Side-chain replacements in a nanobody against a Pleosporales DUF1993 protein

The surface this nanobody covers is made of helices and loops, with hydrophobic side chains lying among polar and charged ones. It belongs to the target, a DUF1993 domain-containing protein from Pleosporales.

Target sequence: MSDPMTYSFYGTTIPALKKVTQSAISILTSAKTELSTAANGTLPTELEVLDSHFGTMLPFRMQPIFMAKFASLALDDTKLTGSVAFPPMIPSFTSFDEVIDFCKKVGAALDAIDEKAFNASAEKSCSIFLDGPNKTLNLTGLADYFHSFVMPNSYFHVSAMYMLLRSKGFSLGKTVYIGSWMSPQLVQDFAPLRG

Starting nanobody (VHH) sequence: EVQLVESGGGVVQPGGSLRLSCAASGFTDSDYIMYWYRQAAGIERELIAAIASTGNTGYVDSVKGRFTISRDNSENTMYLQMNSLRAEDTGLYYCARGVYYEDGLQFRYKTIWGQGTLVTVSS

Predicted complex (target, then binder):
């Protein structure tokens, strides 16, 4: 029995959201390494990356905020946030290290969530307030909200970070994105591709 | 009504110094990042510096070591101290602030710009 995934509300939700934060950290750590070895002027500065965006999409500095915000709102409303608070959802980042620190704090808050309490809450309703539109959403089902919005939305925002960096000339490599997601067992199962 | 108003531009000799100011009004929150951009004739605006409400700063390479961004949160004012000015620093200097908003499930970003203040570096 080597399957590391627990088939429960917690097991299909919280570990995946933690892996989103780990992927974001890995992406930014790799980008920092590329910047430290690049000839001057061949890659944009961290500040320039943080201000970059595709068309009317949110700039890079906003991506980690919206990656984490909607989980934190629901967890706080349902009293599922544990002993570790989520960091402030304020996009005042001026360096990659500040984003990495934010992502580490989000991961720590997710790690502190009690599995039994979270599983018991799957069918609860919750309310979240959205500052932008100044509206309250009354969500009928917590599990539906997480699986139909929070998780796809978090994947969207971490992918936007990856793609923005690629569009600016960073190499990264898809392994930098996906590596933190893959369990040790899944890495082993992929052994035939190693050759 | 949100507004950003730059001041302090002028004519200065190479090697000289100038201090720009950006007064913000109509904003209800001081937790956002403020920016300085510049635009030389015929060129797109370029980002040069940013400062967060925490005091953290960022610069592009062309101004690092010569320019210093600062802010006075109690006055809602941002500053750019420009030292060791060069001819290539000539241009229109804008302060800016990004504003995000949620429109249903759509998340959009826009930049609020000041009108600009002209800096001319010439002998």

All structures and binding outcomes here are computed, not measured. Residues are numbered sequentially along each chain, not by an antibody scheme. Each mutant is made from, and compared with, the best design so far, called the incumbent.

What does N56T, in the binder's CDR2, do to binding?

Result: It is predicted to diminish binding. Asn56 rests against target Thr94 and hydrogen-bonds to Glu98, whereas the threonine mutant cannot be placed reliably on the target. The shorter, branched side chain may fail to reach Glu98.

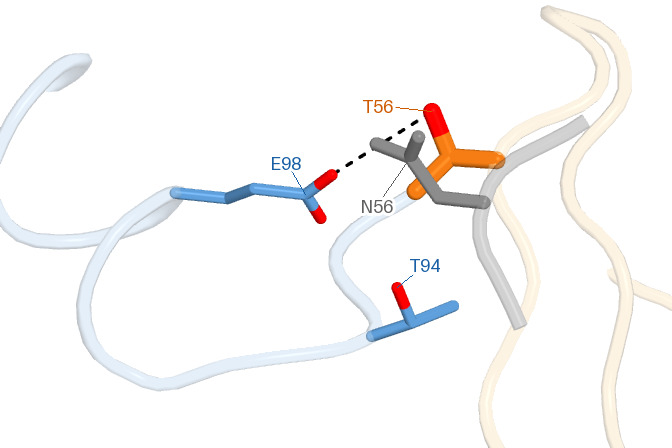
N56T is shown with the old side chain in gray, the new one in orange, and target Thr94 and Glu98 in blue. Dashes in these pictures mark polar contacts in a single prediction; the text follows the consensus of the predictions, so the two can differ.

How does Y109M, in CDR3, fare?

Result: This mutant is expected to be a weaker binder. Tyr109 lies against target Leu58 and Pro59, and with methionine no dependable complex emerges. A flexible chain may be a poor substitute for the flat ring.

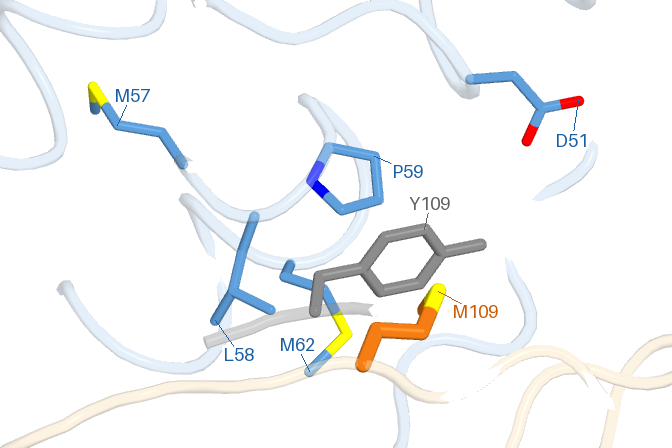
Y109M appears with target Asp51, Met57, Leu58, Pro59 and Met62.

What follows from A52S, in CDR2?

Result: The replacement is expected to reduce affinity. Ala52 touches target Ser92, while the mutant's binding position is uncertain. Perhaps this close contact leaves no suitable place for a hydroxyl.

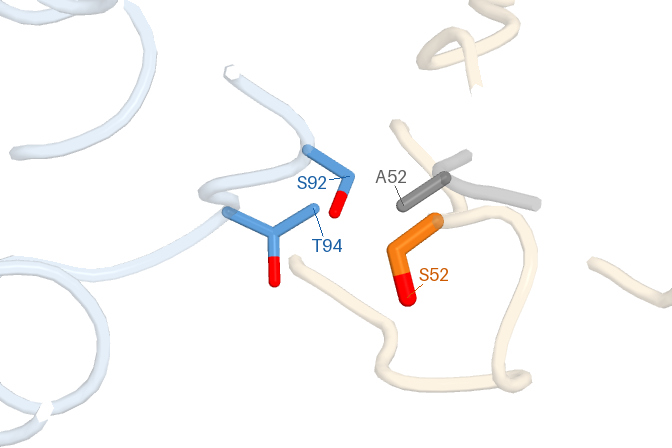
A52S is drawn beside target Ser92 and Thr94.

What is the effect of K110T, in CDR3?

Result: It is predicted to boost binding, and the mutant becomes the incumbent. Neither lysine nor threonine contacts the target consistently. Elsewhere, binder Tyr109 gains a backbone-to-backbone hydrogen bond with target Thr56, while binder Leu47 and Phe107 lose contact with target Asp51 and Phe70, respectively. The benefit seems indirect: threonine favors an extended backbone and may help align its neighbor.

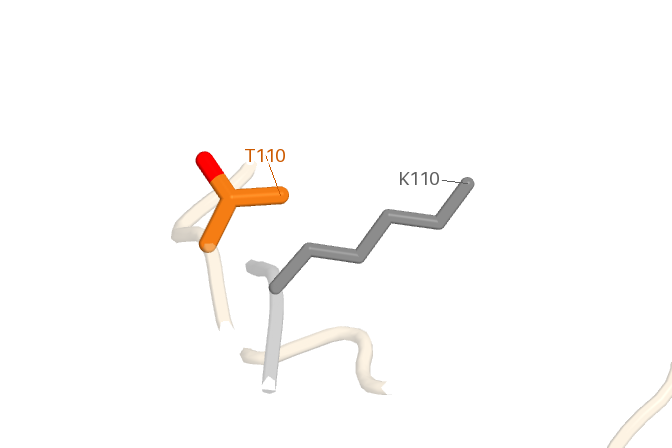
K110T is shown with no target residue near enough to draw.

How does the interface respond to I33F, in CDR1?

Result: The modelled interface improves, and I33F joins K110T in the incumbent. Phe33 keeps isoleucine's contacts with target Arg61 and Ser92 and also reaches Thr94, while binder Tyr32 now meets target Pro91. A broad ring probably covers this patch better, and aromatic faces often pair well with arginine.

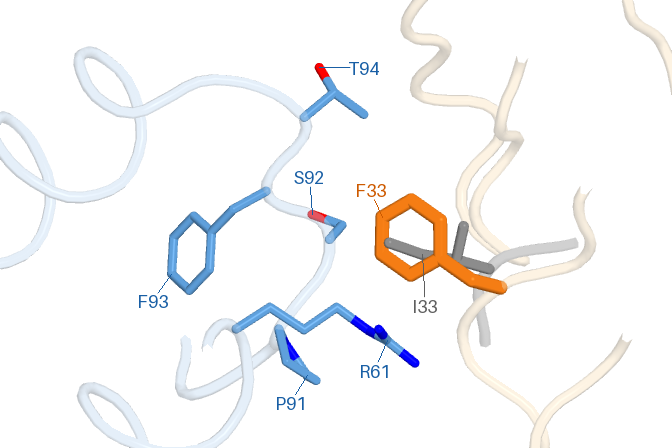
I33F appears with target Arg61 and Pro91 through Thr94.

What happens with Y109Q, in CDR3?

Result: The mutant is expected to be a much weaker binder. In the incumbent, Tyr109 sits against target His53 and Pro59, hydrogen-bonds to Arg61 and pairs its backbone with that of Thr56. Glutamine yields no trustworthy placement, suggesting that polarity cannot stand in for the ring.

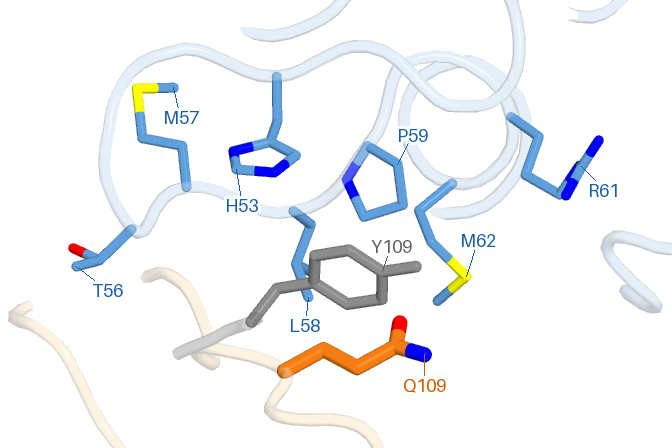
Y109Q is shown among target residues including His53, Thr56, Pro59 and Arg61.

How does G58F, in CDR2, compare with the incumbent?

Result: It is predicted to diminish binding sharply. Binder Gly58 only grazes target Leu47 and Thr94, and the mutant has no reliably modelled complex. There may be too little room for a ring, or the backbone may need glycine's flexibility.

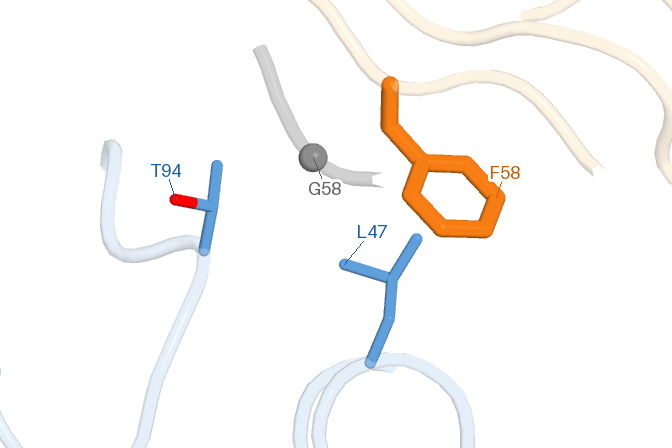
G58F is drawn beside target Leu47 and Thr94.

What does F33D do in CDR1?

Result: It is expected to reduce affinity greatly. Asp33 forms a salt bridge with target Arg61 and still touches Ser92, but no longer Thr94. Binder Tyr35 gains packing against target Arg61 but loses its hydrogen bond and packing with Asp51, and binder Asn56 loses its bond to the target's Ser92 backbone. The charge pair apparently cannot repay the loss of the ring and these nearby bonds.

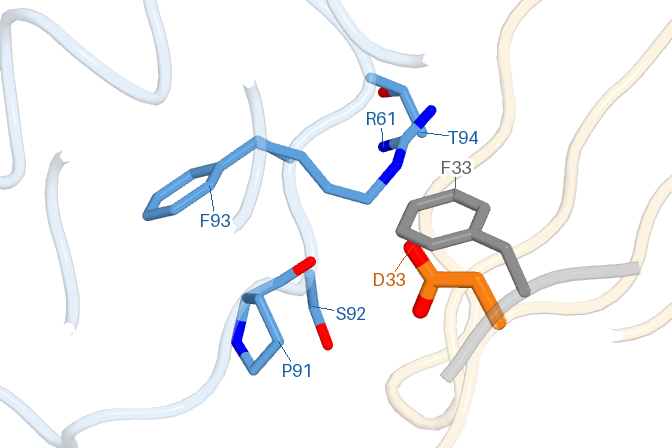
F33D appears with target Arg61 and Pro91 through Thr94.

What comes of F33W at the same position?

Result: The modelled interface deteriorates. Trp33 keeps phenylalanine's contacts, adds target Pro91 and Phe93, and hydrogen-bonds to the Pro91 backbone. However, binder Tyr35 and Tyr109 lose their hydrogen bonds to target Arg61, and the backbone of binder Thr57 loses its bond to target Thr94. The larger ring seems to gain contact at its neighbors' expense.

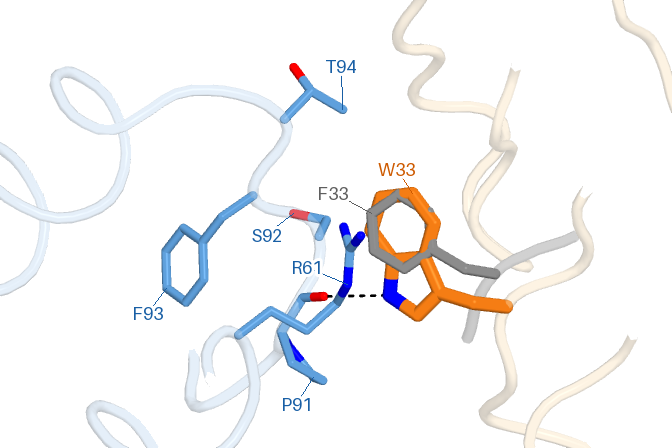
F33W is shown with target Arg61, Pro91, Ser92, Phe93 and Thr94.

How does T111Q, in CDR3, affect binding?

Result: Predicted binding is about the same, so the incumbent stays. Thr111 just brushes target His53, while Gln111 hydrogen-bonds to target Asp51. The new bond may merely offset the cost of taking a flexible polar group out of water.

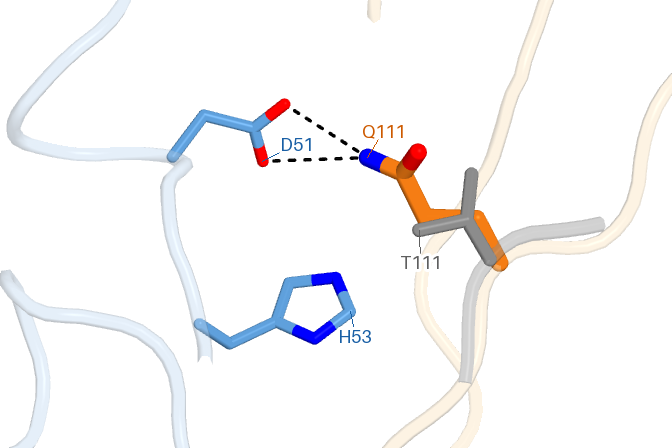
T111Q is drawn beside target Asp51 and His53.

What is the outcome of F33L, in CDR1?

Result: This mutant is expected to be a far weaker binder. Phe33 covers target Arg61, Ser92 and Thr94, but with leucine the nanobody's placement is uncertain. Hydrophobicity alone appears insufficient, and shape probably matters.

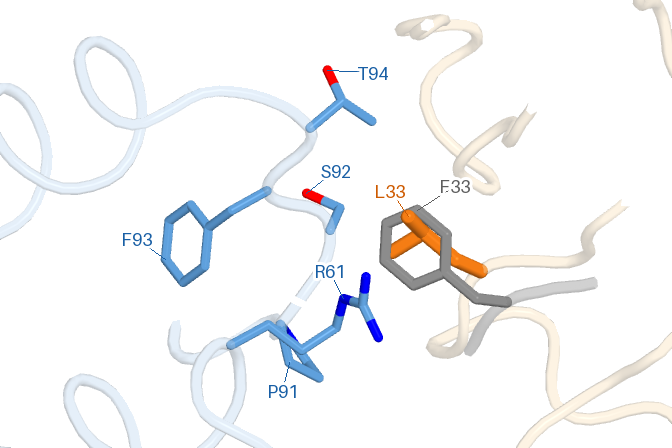
F33L appears with target Arg61 and Pro91 through Thr94.

How does Y100V, in CDR3, fare?

Result: Expected affinity is essentially unchanged, and the replacement is not kept. Valine touches target Leu58 and Met62 just as tyrosine does, and binder Arg108 gains contact with target Thr56. A smaller hydrophobic group seems adequate here.

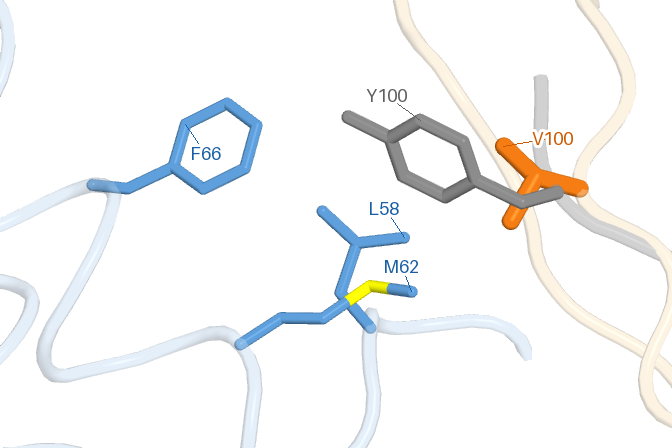
Y100V is shown near target Leu58, Met62 and Phe66.

What happens with N56L, in CDR2?

Result: The modelled interface deteriorates markedly. Binder Asn56 hydrogen-bonds to target Glu98 and the Ser92 backbone, whereas leucine only leans on Ser92 and Thr94. Binder Tyr109 also loses its bond to target Arg61. Taken with N56T, this suggests that the site needs the amide's reach as well as its polarity.

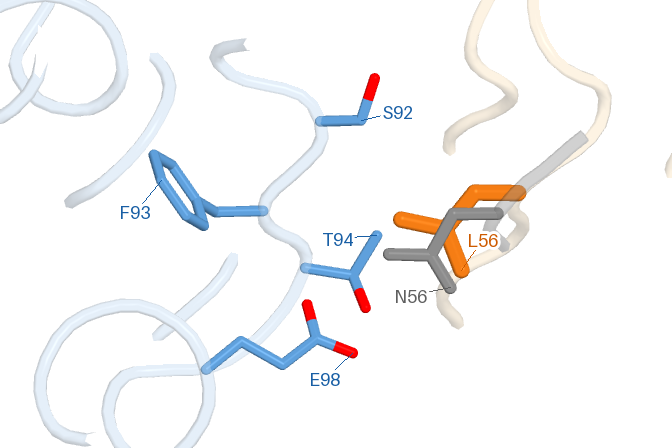
N56L is drawn with target Ser92, Phe93, Thr94 and Glu98.

What follows from F33G, in CDR1?

Result: It is predicted to diminish binding severely. Of the ring's contacts, only a faint touch on target Ser92 remains, and the nanobody shifts. Binder Tyr35 gives up target Asp51 and packs against Arg61, binder Leu47 trades target Glu48 for Asp51, and binder Asn56 settles against target Glu98. The ring probably helps fix how the nanobody sits.

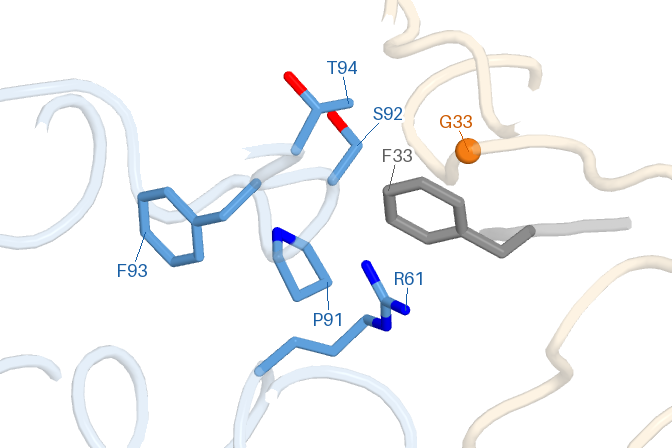
F33G appears with target Arg61 and Pro91 through Thr94.

How does the interface respond to Y109W, in CDR3?

Result: The replacement is expected to reduce affinity substantially. Trp109 keeps the contacts with target His53 and Pro59 and the backbone bond with Thr56, and adds Leu58, but lacks the hydrogen bond to Arg61. Given the methionine and glutamine results, tyrosine's combination of ring and hydroxyl seems to be what fits.

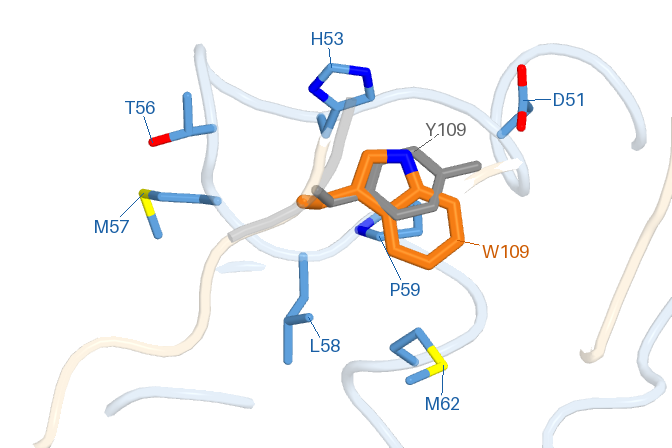
Y109W is shown among target residues including His53, Thr56, Leu58 and Pro59.

What is the effect of Y32R, in CDR1?

Result: The mutant is expected to be a stronger binder and becomes the incumbent. Tyr32 lies against target Met62 and Pro91, whereas Arg32 makes no lasting contact with the target. The contacts do not explain this gain.

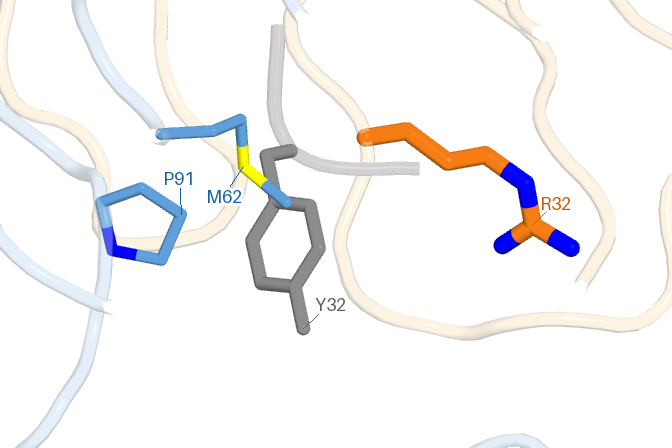
Y32R is drawn with target Met62 and Pro91.

What does F107Y do in CDR3?

Result: The modelled interface holds roughly level, and the incumbent stays. Either ring rests on target Leu58 and Phe66, and the added hydroxyl finds no partner on the target.

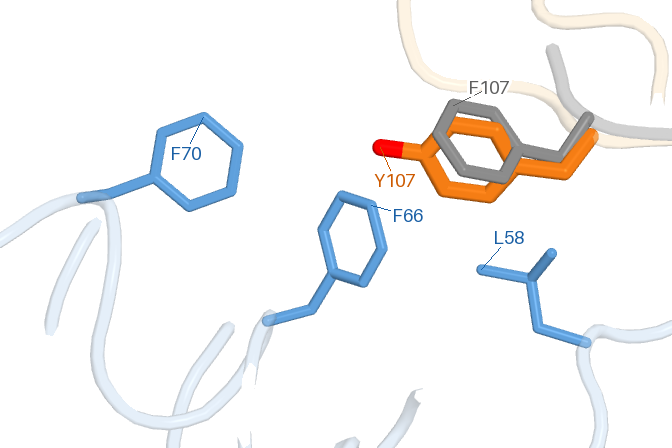
F107Y appears beside target Leu58, Phe66 and Phe70.

What comes of F107Q at the same position?

Result: It is expected to enhance affinity and is kept. Gln107 gives up target Phe66 but lies along Met57 and Leu58 and hydrogen-bonds to the Leu58 backbone. Binder Glu102 moves from target Pro133 to Leu58 and Phe66, binder Tyr101 picks up Pro133, and binder Leu105 leaves target Phe149. The new hydrogen bond plausibly helps, though the rearranged CDR3 may contribute too.

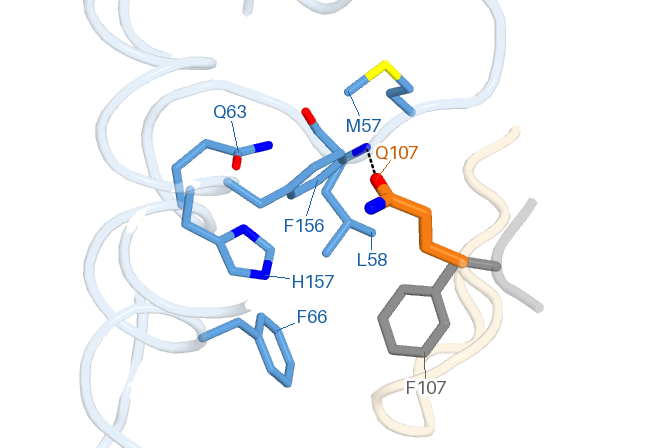
F107Q is shown among target residues including Met57, Leu58 and Phe66.

The best design overall is Y32R/I33F/F107Q/K110T, which is expected to be a much stronger binder than the starting nanobody and has a confidently modelled interface.

Final sequence: EVQLVESGGGVVQPGGSLRLSCAASGFTDSDRFMYWYRQAAGIERELIAAIASTGNTGYVDSVKGRFTISRDNSENTMYLQMNSLRAEDTGLYYCARGVYYEDGLQQRYTTIWGQGTLVTVSS

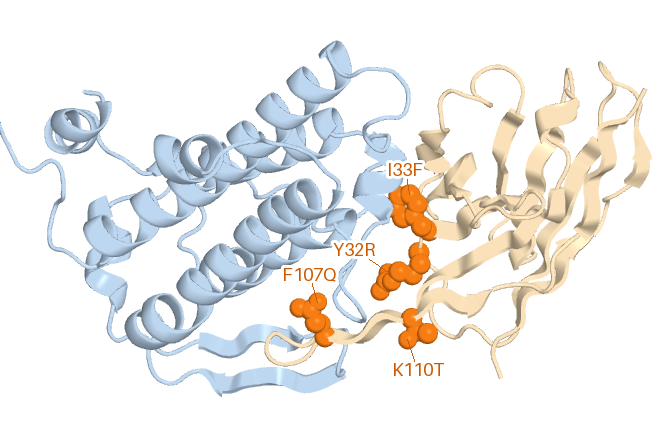
The whole final complex shows the target in pale blue and the binder in pale orange, with the side chains of Y32R/I33F/F107Q/K110T as orange spheres.

The predictions favor a binder that surrounds target Arg61 with well-fitted rings. Phenylalanine at binder position 33 covers Arg61, Ser92 and Thr94. Binder Tyr35 and Tyr109 hydrogen-bond to Arg61, and binder Tyr35 and Tyr37 to target Asp51. In CDR2, they favor small residues, Ala52 and Gly58, along with Asn56 to bond with target Ser92, Thr94 and Glu98.

Along the target loop from Thr56 to Pro59, the models favor packing combined with hydrogen bonds to the backbone, supplied by binder Gln107 and Tyr109. Binder position 100 accepts tyrosine or valine against target Leu58 and Met62, and Arg32 and Thr110 are preferred in the binder despite lacking steady contacts. The predictions argue against replacing Phe33, Asn56 or Tyr109, against a hydroxyl at binder position 52 or a ring at 58, and against new contacts that cost existing hydrogen bonds around target Arg61.